The target is a DUF1737 domain-containing protein.

Target sequence: MKVYRFITGPDDAKFCHRVTEALNKGWELAGSPSYAFNAASGVMHCGQAVTKVVEGKEYHPDMKLGEQ

Starting antibody Fv: VH: QVQLVESGGGVVRPGRSLRLSCAASGFTISDYESNWVRQAPGKGLEWVAHISASRGVKYYRDSVKGRFTISRDDSKNTLYLQMNSLRTEDTAVYYCARPDDNAKEYYYPGVQLGVWGLGTTVTVSS VL: DIVMTQSPLSLSVTPGEPASISCRSSQSVEDNDDDDLLDWYLQKPGHSPQLLIYLASKRASGVPDRFSGSGSGTEYTLKISRVEAEDVGVYYCMQSFQSPFTFGQGTKLEIK

Predicted starting complex, target first:
């Protein structure tokens, strides 16, 4: 199956570390990053979609996608 | 070993200023995000302000925005809270806090208050 | 702001008996990566707060395994399997999903 995650966070190094960890666990970048002002927090927020192909498994709605 | 020590509390009249300090030992202050949390007498905990580790991104609760400034001085390994235009409702014990030194956990977007100082008391009264 | 509501606000427990404290959020504090951004703190009388549980269910370093956390979304529970005298204090949940980060009002645990 193919799994999708949309990793998000404030504009700081923690976001980059989370994306890097995903890449090292076999996730691939999917499209361009997003960068937008979050009016509720008053700071810029980042987003990056990632995908992974997981062999021998079928999708079920109760799966924790970040644990694949 | 790892320790946070607050200072700079006192008794002041409304409208005055205080600067709280939080001296870090056993670790480098700029390697961790930092928070101020306060507790009014007989009341619960209230988050006040946050500063991120790398870029120094700052968040504040609404009731202190424009009056309080969180900052750090890496050369002194110290976190600060500059409190201007103090009000009676700012009366509290102020704690500084940072995440646990848990290098085995992956990063997440939340805030974890794993290491706390002893607190410093601010009293604002007429 | 996300309102964190604890229940009960006060709890009196016979030593050796279990205790359970609930925390409900006004909106989900589970992020889109399935992490529950909910922590539990204990403030013993006369002390600074200490972290017990983070990410809803992970025990902080040095916390006894009689403490456990569970829940997801808007409903979270802290359990103490057998209460000891040293567990006396005020328990707080906190969400860090969205600024401003907010605590529950606290649950005072006492020995009966």
């Amino acid at each position: 199956m193919k799994v999708y995650r949309f990793i998000t966070g404030p504009d700081d190094a923690k976001f980059c570390h989370r994306v890097t960890e995903a890449l090292n666990k076999g996730w691939e970048l999917a499209g361009s990053p997003s960068y937008a002002f979050n009016a509720a927090s008053g700071v810029m927020h980042c987003g990056q979609a990632v995908t992974k192909v997981v062999e021998g498994k079928e999708y079920h709605p109760d799966m924790k996608l970040g644990e694949q | 070993q790892v320790q946070l020590v607050e200072s700079g509390g006192g008794v002041v009249r409304p409208g005055r200023s205080l600067r709280l300090s939080c001296a870090a030992s056993g670790f480098t202050i700029s390697d961790y995000e930092s928070n101020w949390v306060r507790q009014a007498p007989g009341k619960g905990l209230e988050w006040v302000a946050h500063i991120s580790a790398s870029r120094g991104v700052k968040y504040y609760r609404d009731s202190v925005k424009g009056r309080f400034t969180i900052s750090r001085d890496d050369s002194k390994n110290t976190l600060y809270l500059q409190m201007n235009s103090l009000r009676t409702e700012d009366t509290a014990v102020y704690y500084c806090a940072r995440p646990d030194d848990n290098a085995k956990e992956y990063y997440y977007p939340g805030v974890q208050l794993g290491v706390w100082g002893l607190g410093t008391t601010v009293t604002v009264s007429s | 702001d996300i309102v964190m509501t604890q229940s009960p606000l006060s709890l009196s427990v016979t030593p050796g008996e279990p205790a359970s404290i609930s925390c409900r959020s006004s909106q989900s504090v589970e992020d889109n990566d399935d992490d529950d951004l909910l922590d539990w703190y204990l403030q013993k009388p006369g002390h600074s707060p200490q972290l017990l549980i983070y990410l809803a269910s992970k025990r902080a370093s040095g916390v006894p395994d009689r403490f456990s956390g569970s829940g997801s979304g808007t409903e979270y529970t802290l359990k103490i399997s057998r209460v000891e005298a040293e567990d006396v204090g005020v328990y707080y949940c906190m969400q860090s999903f969205q600024s401003p980060f907010t605590f529950g009002q606290g649950t005072k645990l006492e020995i009966k």

All structures and binding outcomes described here come from a model's predictions, not from measurements.

The first design is H:S54D + H:Y107W (H: and L: mark the binder's heavy and light chains, each numbered sequentially; target residues have no prefix). Predicted affinity rises, making it the reference, the best design so far and the base for further swaps. In CDR-H2, the aspartate keeps the serine's hydrogen bond to the A13 backbone and adds packing against D12 and A13, despite the like charge on D12. In CDR-H3, the tyrosine lies against K14 and H17, whereas the larger tryptophan spans H17, R18 and E21 on the same helix. Either swap, or both, could account for the gain.

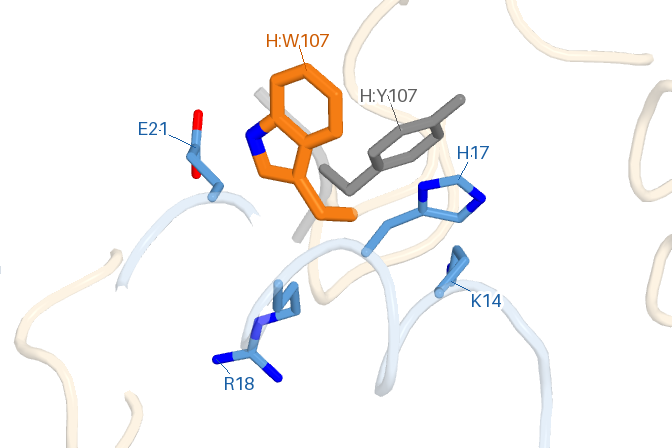
H:Y107W, with the old side chain in gray, the new one in orange, and target residues K14, H17, R18 and E21 in blue. Each close-up shows one of several predicted models, with close polar atoms joined by dashes; only those that persist from model to model count as bonds in the text.

H:Y59H is predicted to diminish binding relative to this reference. The CDR-H2 tyrosine rests against S41 and V43, and histidine trades that packing for a hydrogen bond to the S41 backbone. A polar contact is probably poor compensation for uncovering the nonpolar V43, and the swap is not kept.

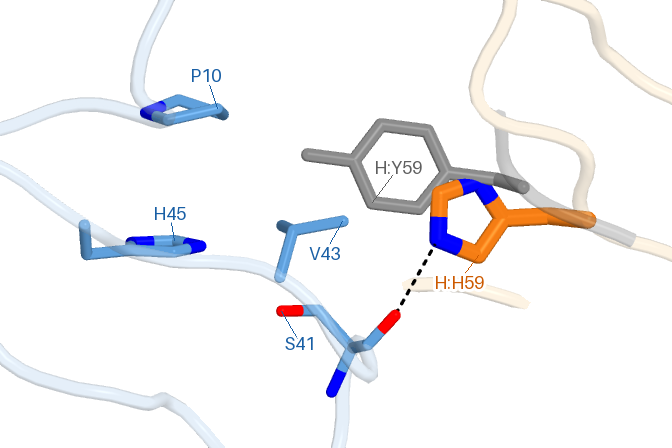
H:Y59H beside target residues P10, S41, V43 and H45.

With H:V57D + L:D33Y, predicted affinity falls sharply. In the reference, H:V57 in CDR-H2 makes a hydrophobic contact with V43, and L:D33 in CDR-L1 forms a salt bridge with R5. The model cannot place this design reliably, so there are no new contacts to read. Putting a charge on a nonpolar patch and removing an ion pair are both plausible costs, but they cannot be separated here.

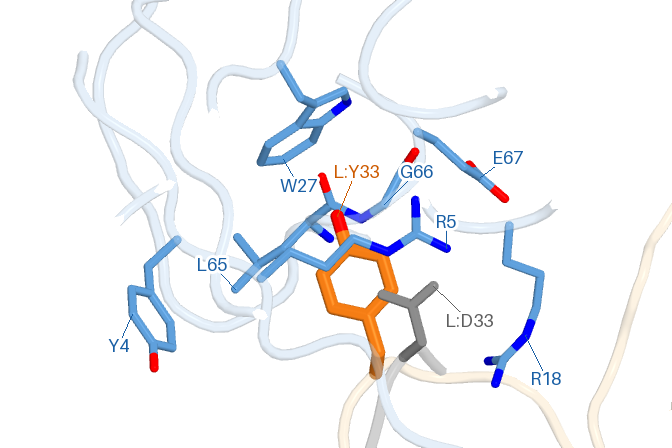
L:D33Y with surrounding target residues, including R5, R18, W27 and L65.

The H:G110Y design is expected to be a weaker binder. This CDR-H3 glycine hydrogen-bonds to K14 through its backbone, while the tyrosine loses that bond and leans on P10 instead. The loop may need glycine's small size or flexibility to present its main chain to the lysine.

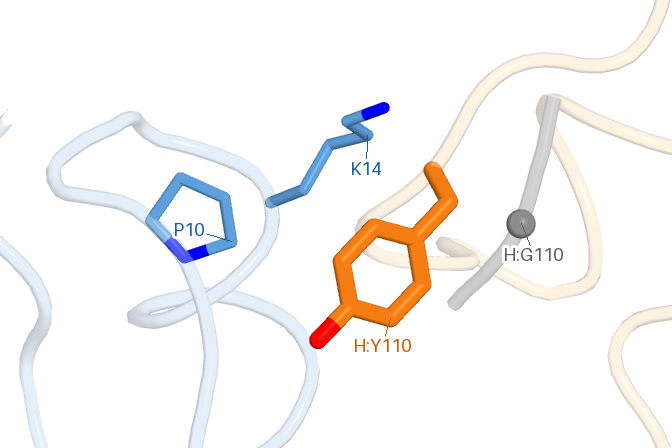
H:G110Y near target residues P10 and K14.

Predicted affinity falls with H:E33Q, in CDR-H1. The glutamate forms a salt bridge with K14, but glutamine, nearly the same shape and uncharged, only grazes it. Contacts appear elsewhere: H:P109 packs against R18, L:D33 pairs with R18, and L:D34 makes a backbone hydrogen bond to K64. They do not make up the difference, which suggests that the negative charge facing K14 matters.

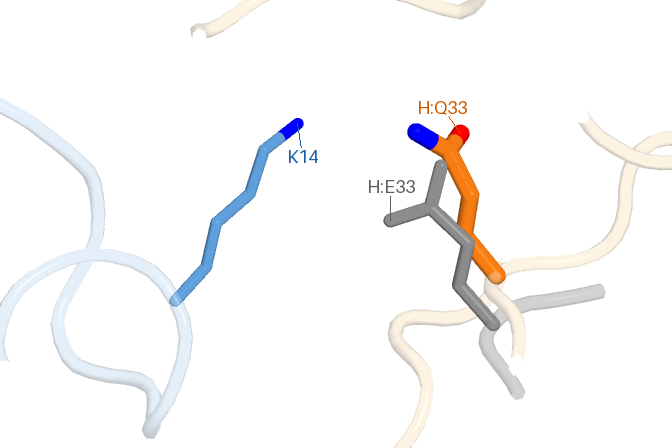
H:E33Q and target residue K14.

In CDR-L1, L:N32I is predicted to diminish binding. The asparagine hydrogen-bonds to the backbone of F6, on a target strand. Isoleucine has no polar group to do the same and merely brushes F6 and T8. H:P109 gains packing against R18, but the lost hydrogen bond seems to count for more.

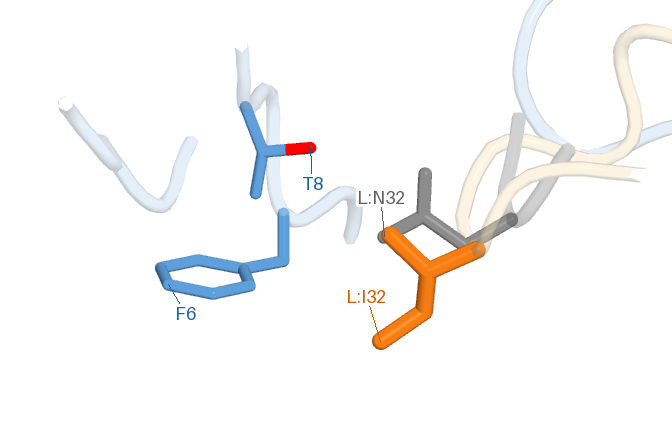
L:N32I next to target residues F6 and T8.

H:P109E gives a design that is expected to bind more weakly. The CDR-H3 proline has only glancing contact with K14 and R18, whereas glutamate sits against G9 and forms a salt bridge with R18. That looks favorable, so the contacts do not explain the result. One possibility is that proline helps hold the loop's shape between H:Y108 and H:G110, whose backbones both bond to K14.

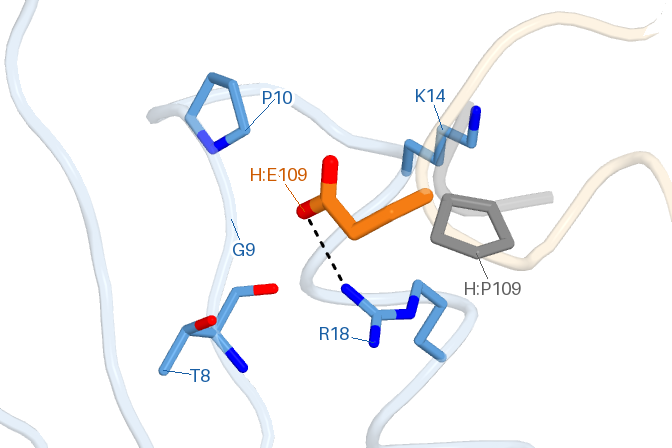
H:P109E among target residues T8, G9, P10, K14 and R18.

For H:E33Q + H:D54L, predicted affinity falls. The glutamine makes no lasting contact with the target, so the K14 salt bridge is gone. Leucine still rests on A13 but gives up the aspartate's hydrogen bond to that backbone and its packing against D12. Removing the like charge near D12 does not rescue the design, nor do new contacts from H:P109 and L:D33 to R18. Since H:E33Q is unfavorable alone, the leucine's own effect is uncertain.

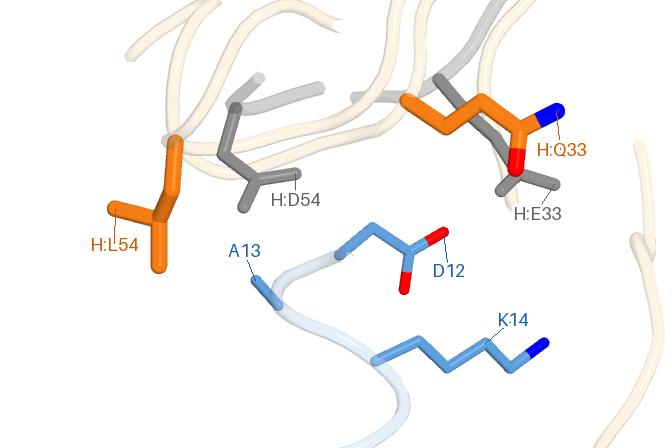
H:E33Q + H:D54L with target residues D12, A13 and K14.

H:G56N is predicted to boost binding. The glycine in CDR-H2 has no consistent contact with the target, while asparagine reaches the backbone of D11 and hydrogen-bonds to it. Its neighbor H:V57 also settles against D11. A neutral amide probably suits this acidic loop because it can engage the main chain without bringing more negative charge. This design becomes the reference, carrying H:G56N along with H:S54D + H:Y107W.

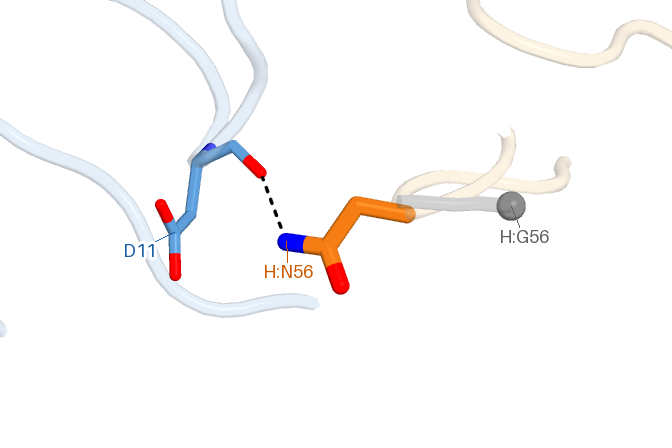
H:G56N beside target residue D11.

The H:E33I + H:V57R design is expected to be a far weaker binder. It removes the glutamate that pairs with K14 and replaces a compact valine, now nestled against P10, D11 and D12, with a long, charged side chain. No dependable binding mode emerges, so any explanation is tentative. Arginine might seem a match for the two aspartates, but it may not fit, or the loss at K14 may overwhelm any benefit.

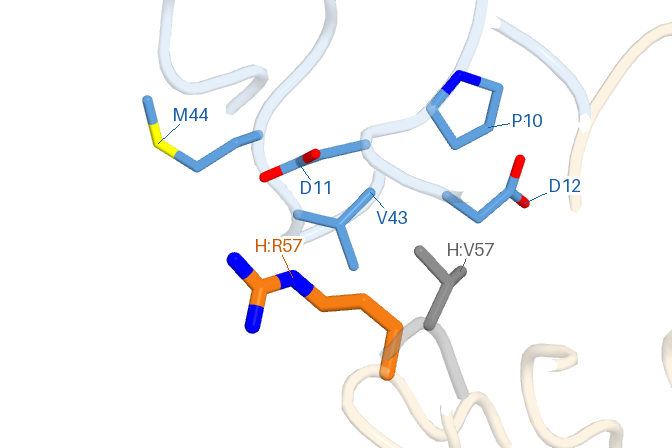
H:V57R, with the variant laid onto the reference pose, near target residues P10, D11, D12, V43 and M44.

Predicted affinity falls with H:S52N. The CDR-H2 serine sits against D12, and asparagine turns that contact into a hydrogen bond. Meanwhile H:D54 loses its packing against D12 and A13, and H:V57 comes away from P10. The larger side chain likely buys its bond by disturbing the fit of the surrounding loop.

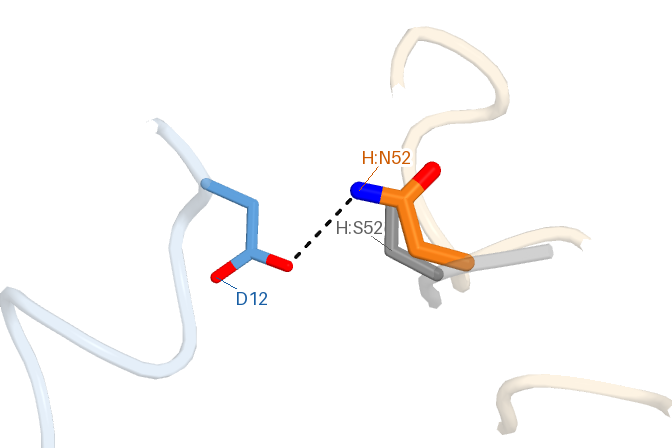
H:S52N and target residue D12.

H:V57I is predicted to diminish binding. Isoleucine keeps the valine's contacts with P10, D11 and D12 and extends to V43. However, H:N56 loses its hydrogen bond to the D11 backbone, and H:D54 no longer lies snugly against A13. CDR-H2 appears to fit closely enough here that even one extra carbon displaces the neighbors, so valine stays.

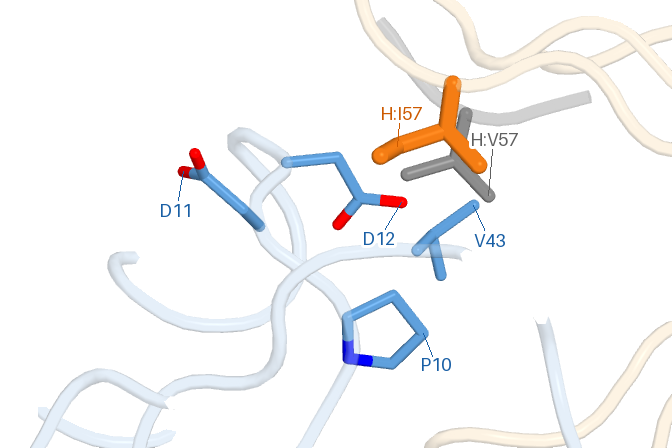
H:V57I among target residues P10, D11, D12 and V43.

With H:D54Y, the design is expected to be a weaker binder. Aspartate lies against D12 and A13 and bonds to the A13 backbone, while tyrosine only skims A13. H:R55 gains a salt bridge with D11, but H:N56 loses its hydrogen bond there and H:V57 loses its packing against P10 and D11. The bulky ring seems to shift how the loop meets the target.

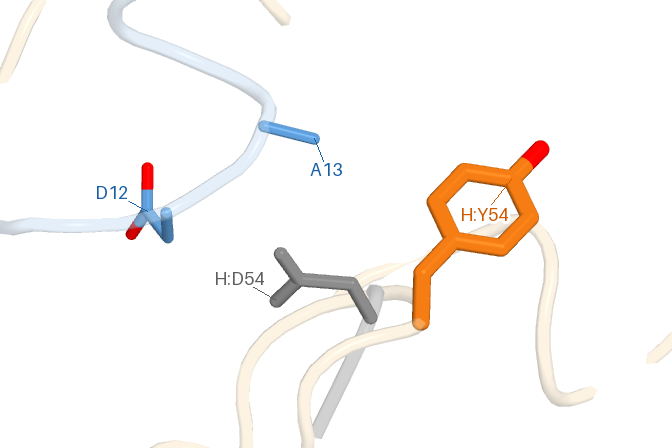
H:D54Y next to target residues D12 and A13.

Predicted affinity rises with H:Y59M. In the current reference the tyrosine rests on V43 alone, whereas methionine covers both S41 and V43. CDR-L3 also joins in, with L:Q98 against A40 and L:S99 against S41. A flexible, nonpolar side chain may mold to this patch better than the tyrosine or histidine ring and let the light chain approach. The swap is carried forward in the new reference.

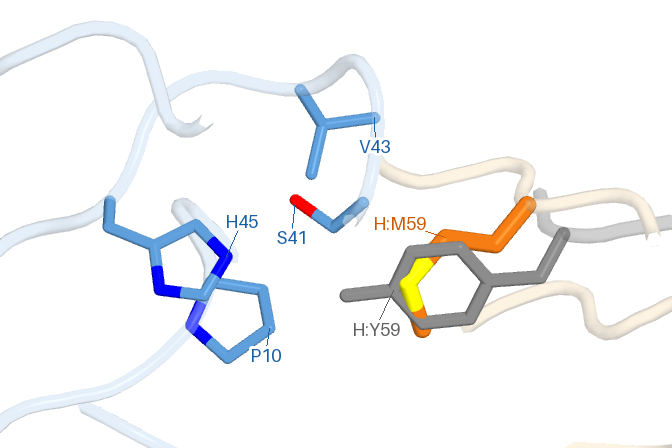
H:Y59M beside target residues P10, S41, V43 and H45.

H:E105M leaves predicted affinity essentially unchanged. Glutamate and methionine at this CDR-H3 position both make only marginal contact with E21. Removing a negative charge near a target glutamate might sound useful, but the position is probably too peripheral for it to matter. The reference keeps its glutamate.

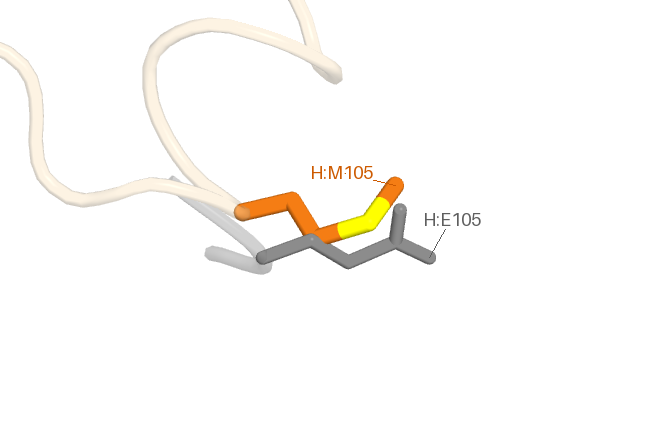
H:E105M, with no target residue close enough to be drawn.

H:D54S, which restores the starting residue, is predicted to diminish binding greatly. Serine now only brushes D12 and A13, without the aspartate's packing or its hydrogen bond to the A13 backbone, and a new contact between H:N56 and D12 does not compensate. Serine does make that hydrogen bond in the starting design, so its behavior depends on its surroundings. This swap isolates H:D54 as important in the present reference, although it does not say how the first design's gain divides between its two swaps.

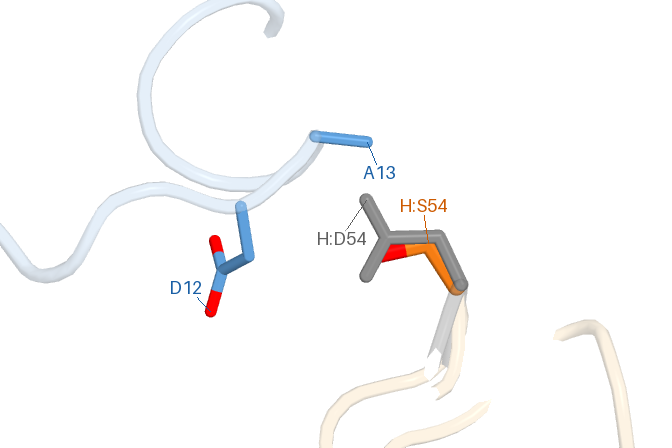
H:D54S with target residues D12 and A13.

Predicted affinity falls steeply with H:W107T. The tryptophan in the reference stretches across K14, H17 and R18, and threonine replaces all of this with a backbone hydrogen bond to K14. The interface rearranges too: H:Y108 and H:G110 lose their backbone bonds to K14 while H:K104 gains one, and L:D34 slips off K64. H:N56 meets D12, and the charge of H:D54 comes close to that same aspartate. The broad indole may both cover the helix and help seat CDR-H3.

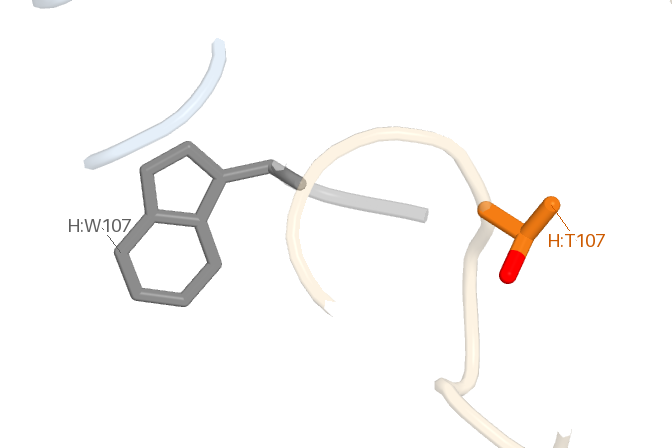
H:W107T, with the old binder laid onto the new pose and no target residue close enough to be drawn.

The H:W107N + H:Y108P design is expected to be a weaker binder than the reference. Asparagine makes only faint contact with K14, H17, R18 and E21, while proline preserves the backbone hydrogen bond from position 108 to K14. Losing the tryptophan's surface is the likely cost, though neither swap is tested alone. The decline is smaller than with threonine, perhaps because the backbone bonding to K14 survives.

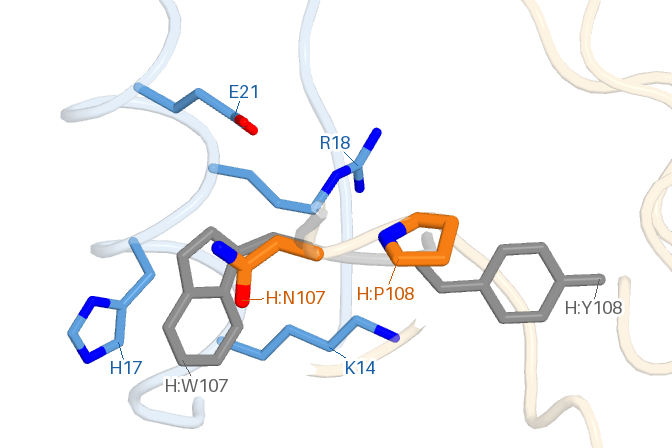
H:W107N + H:Y108P near target residues K14, H17, R18 and E21.

The best design overall is H:S54D + H:G56N + H:Y59M + H:Y107W. It is expected to be a far stronger binder than the start, and its interface is predicted with moderate confidence.

Final sequence: VH: QVQLVESGGGVVRPGRSLRLSCAASGFTISDYESNWVRQAPGKGLEWVAHISADRNVKMYRDSVKGRFTISRDDSKNTLYLQMNSLRTEDTAVYYCARPDDNAKEYWYPGVQLGVWGLGTTVTVSS VL: DIVMTQSPLSLSVTPGEPASISCRSSQSVEDNDDDDLLDWYLQKPGHSPQLLIYLASKRASGVPDRFSGSGSGTEYTLKISRVEAEDVGVYYCMQSFQSPFTFGQGTKLEIK

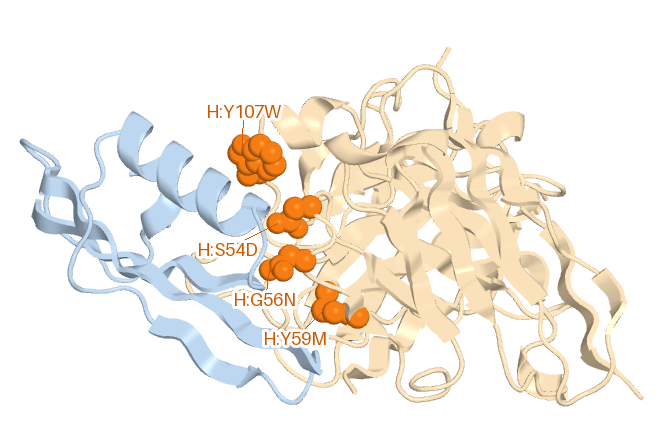
The whole final complex, with the target in pale blue, the binder in pale orange, and side chains that differ from the start as orange spheres.

The predictions favor a binder that surrounds K14 and covers its helix. That means a negative charge at H:33, backbone hydrogen bonds from H:Y108 and H:G110, and a large aromatic residue at H:107, here tryptophan, lying across K14, H17 and R18. Proline at H:109 and glycine at H:110 fare better than their tested replacements, possibly because they preserve the loop's shape. H:105 tolerates either glutamate or methionine.

Along P10 to A13, the predictions favor compact side chains in CDR-H2: serine at H:52, aspartate at H:54 and asparagine at H:56, the latter two bonding to the target's backbone, followed by valine at H:57. Methionine at H:59 supplies flexible, nonpolar contact with S41 and V43, with L:Q98 and L:S99 alongside on A40 and S41. In CDR-L1, asparagine at L:32 is preferred for reaching the F6 backbone. L:D33 and L:D35 pair with R5 and K64, and L:D34 rests against K64, though none of these aspartates is tested alone.

What the predictions disfavor is neutralizing the partner of K14, shrinking H:107, returning H:54 to serine, making L:32 nonpolar, or adding bulk at H:52, H:54 or H:57. Against this target, a new hydrogen bond or salt bridge is not enough by itself to raise predicted affinity, especially when neighboring contacts are lost to make it.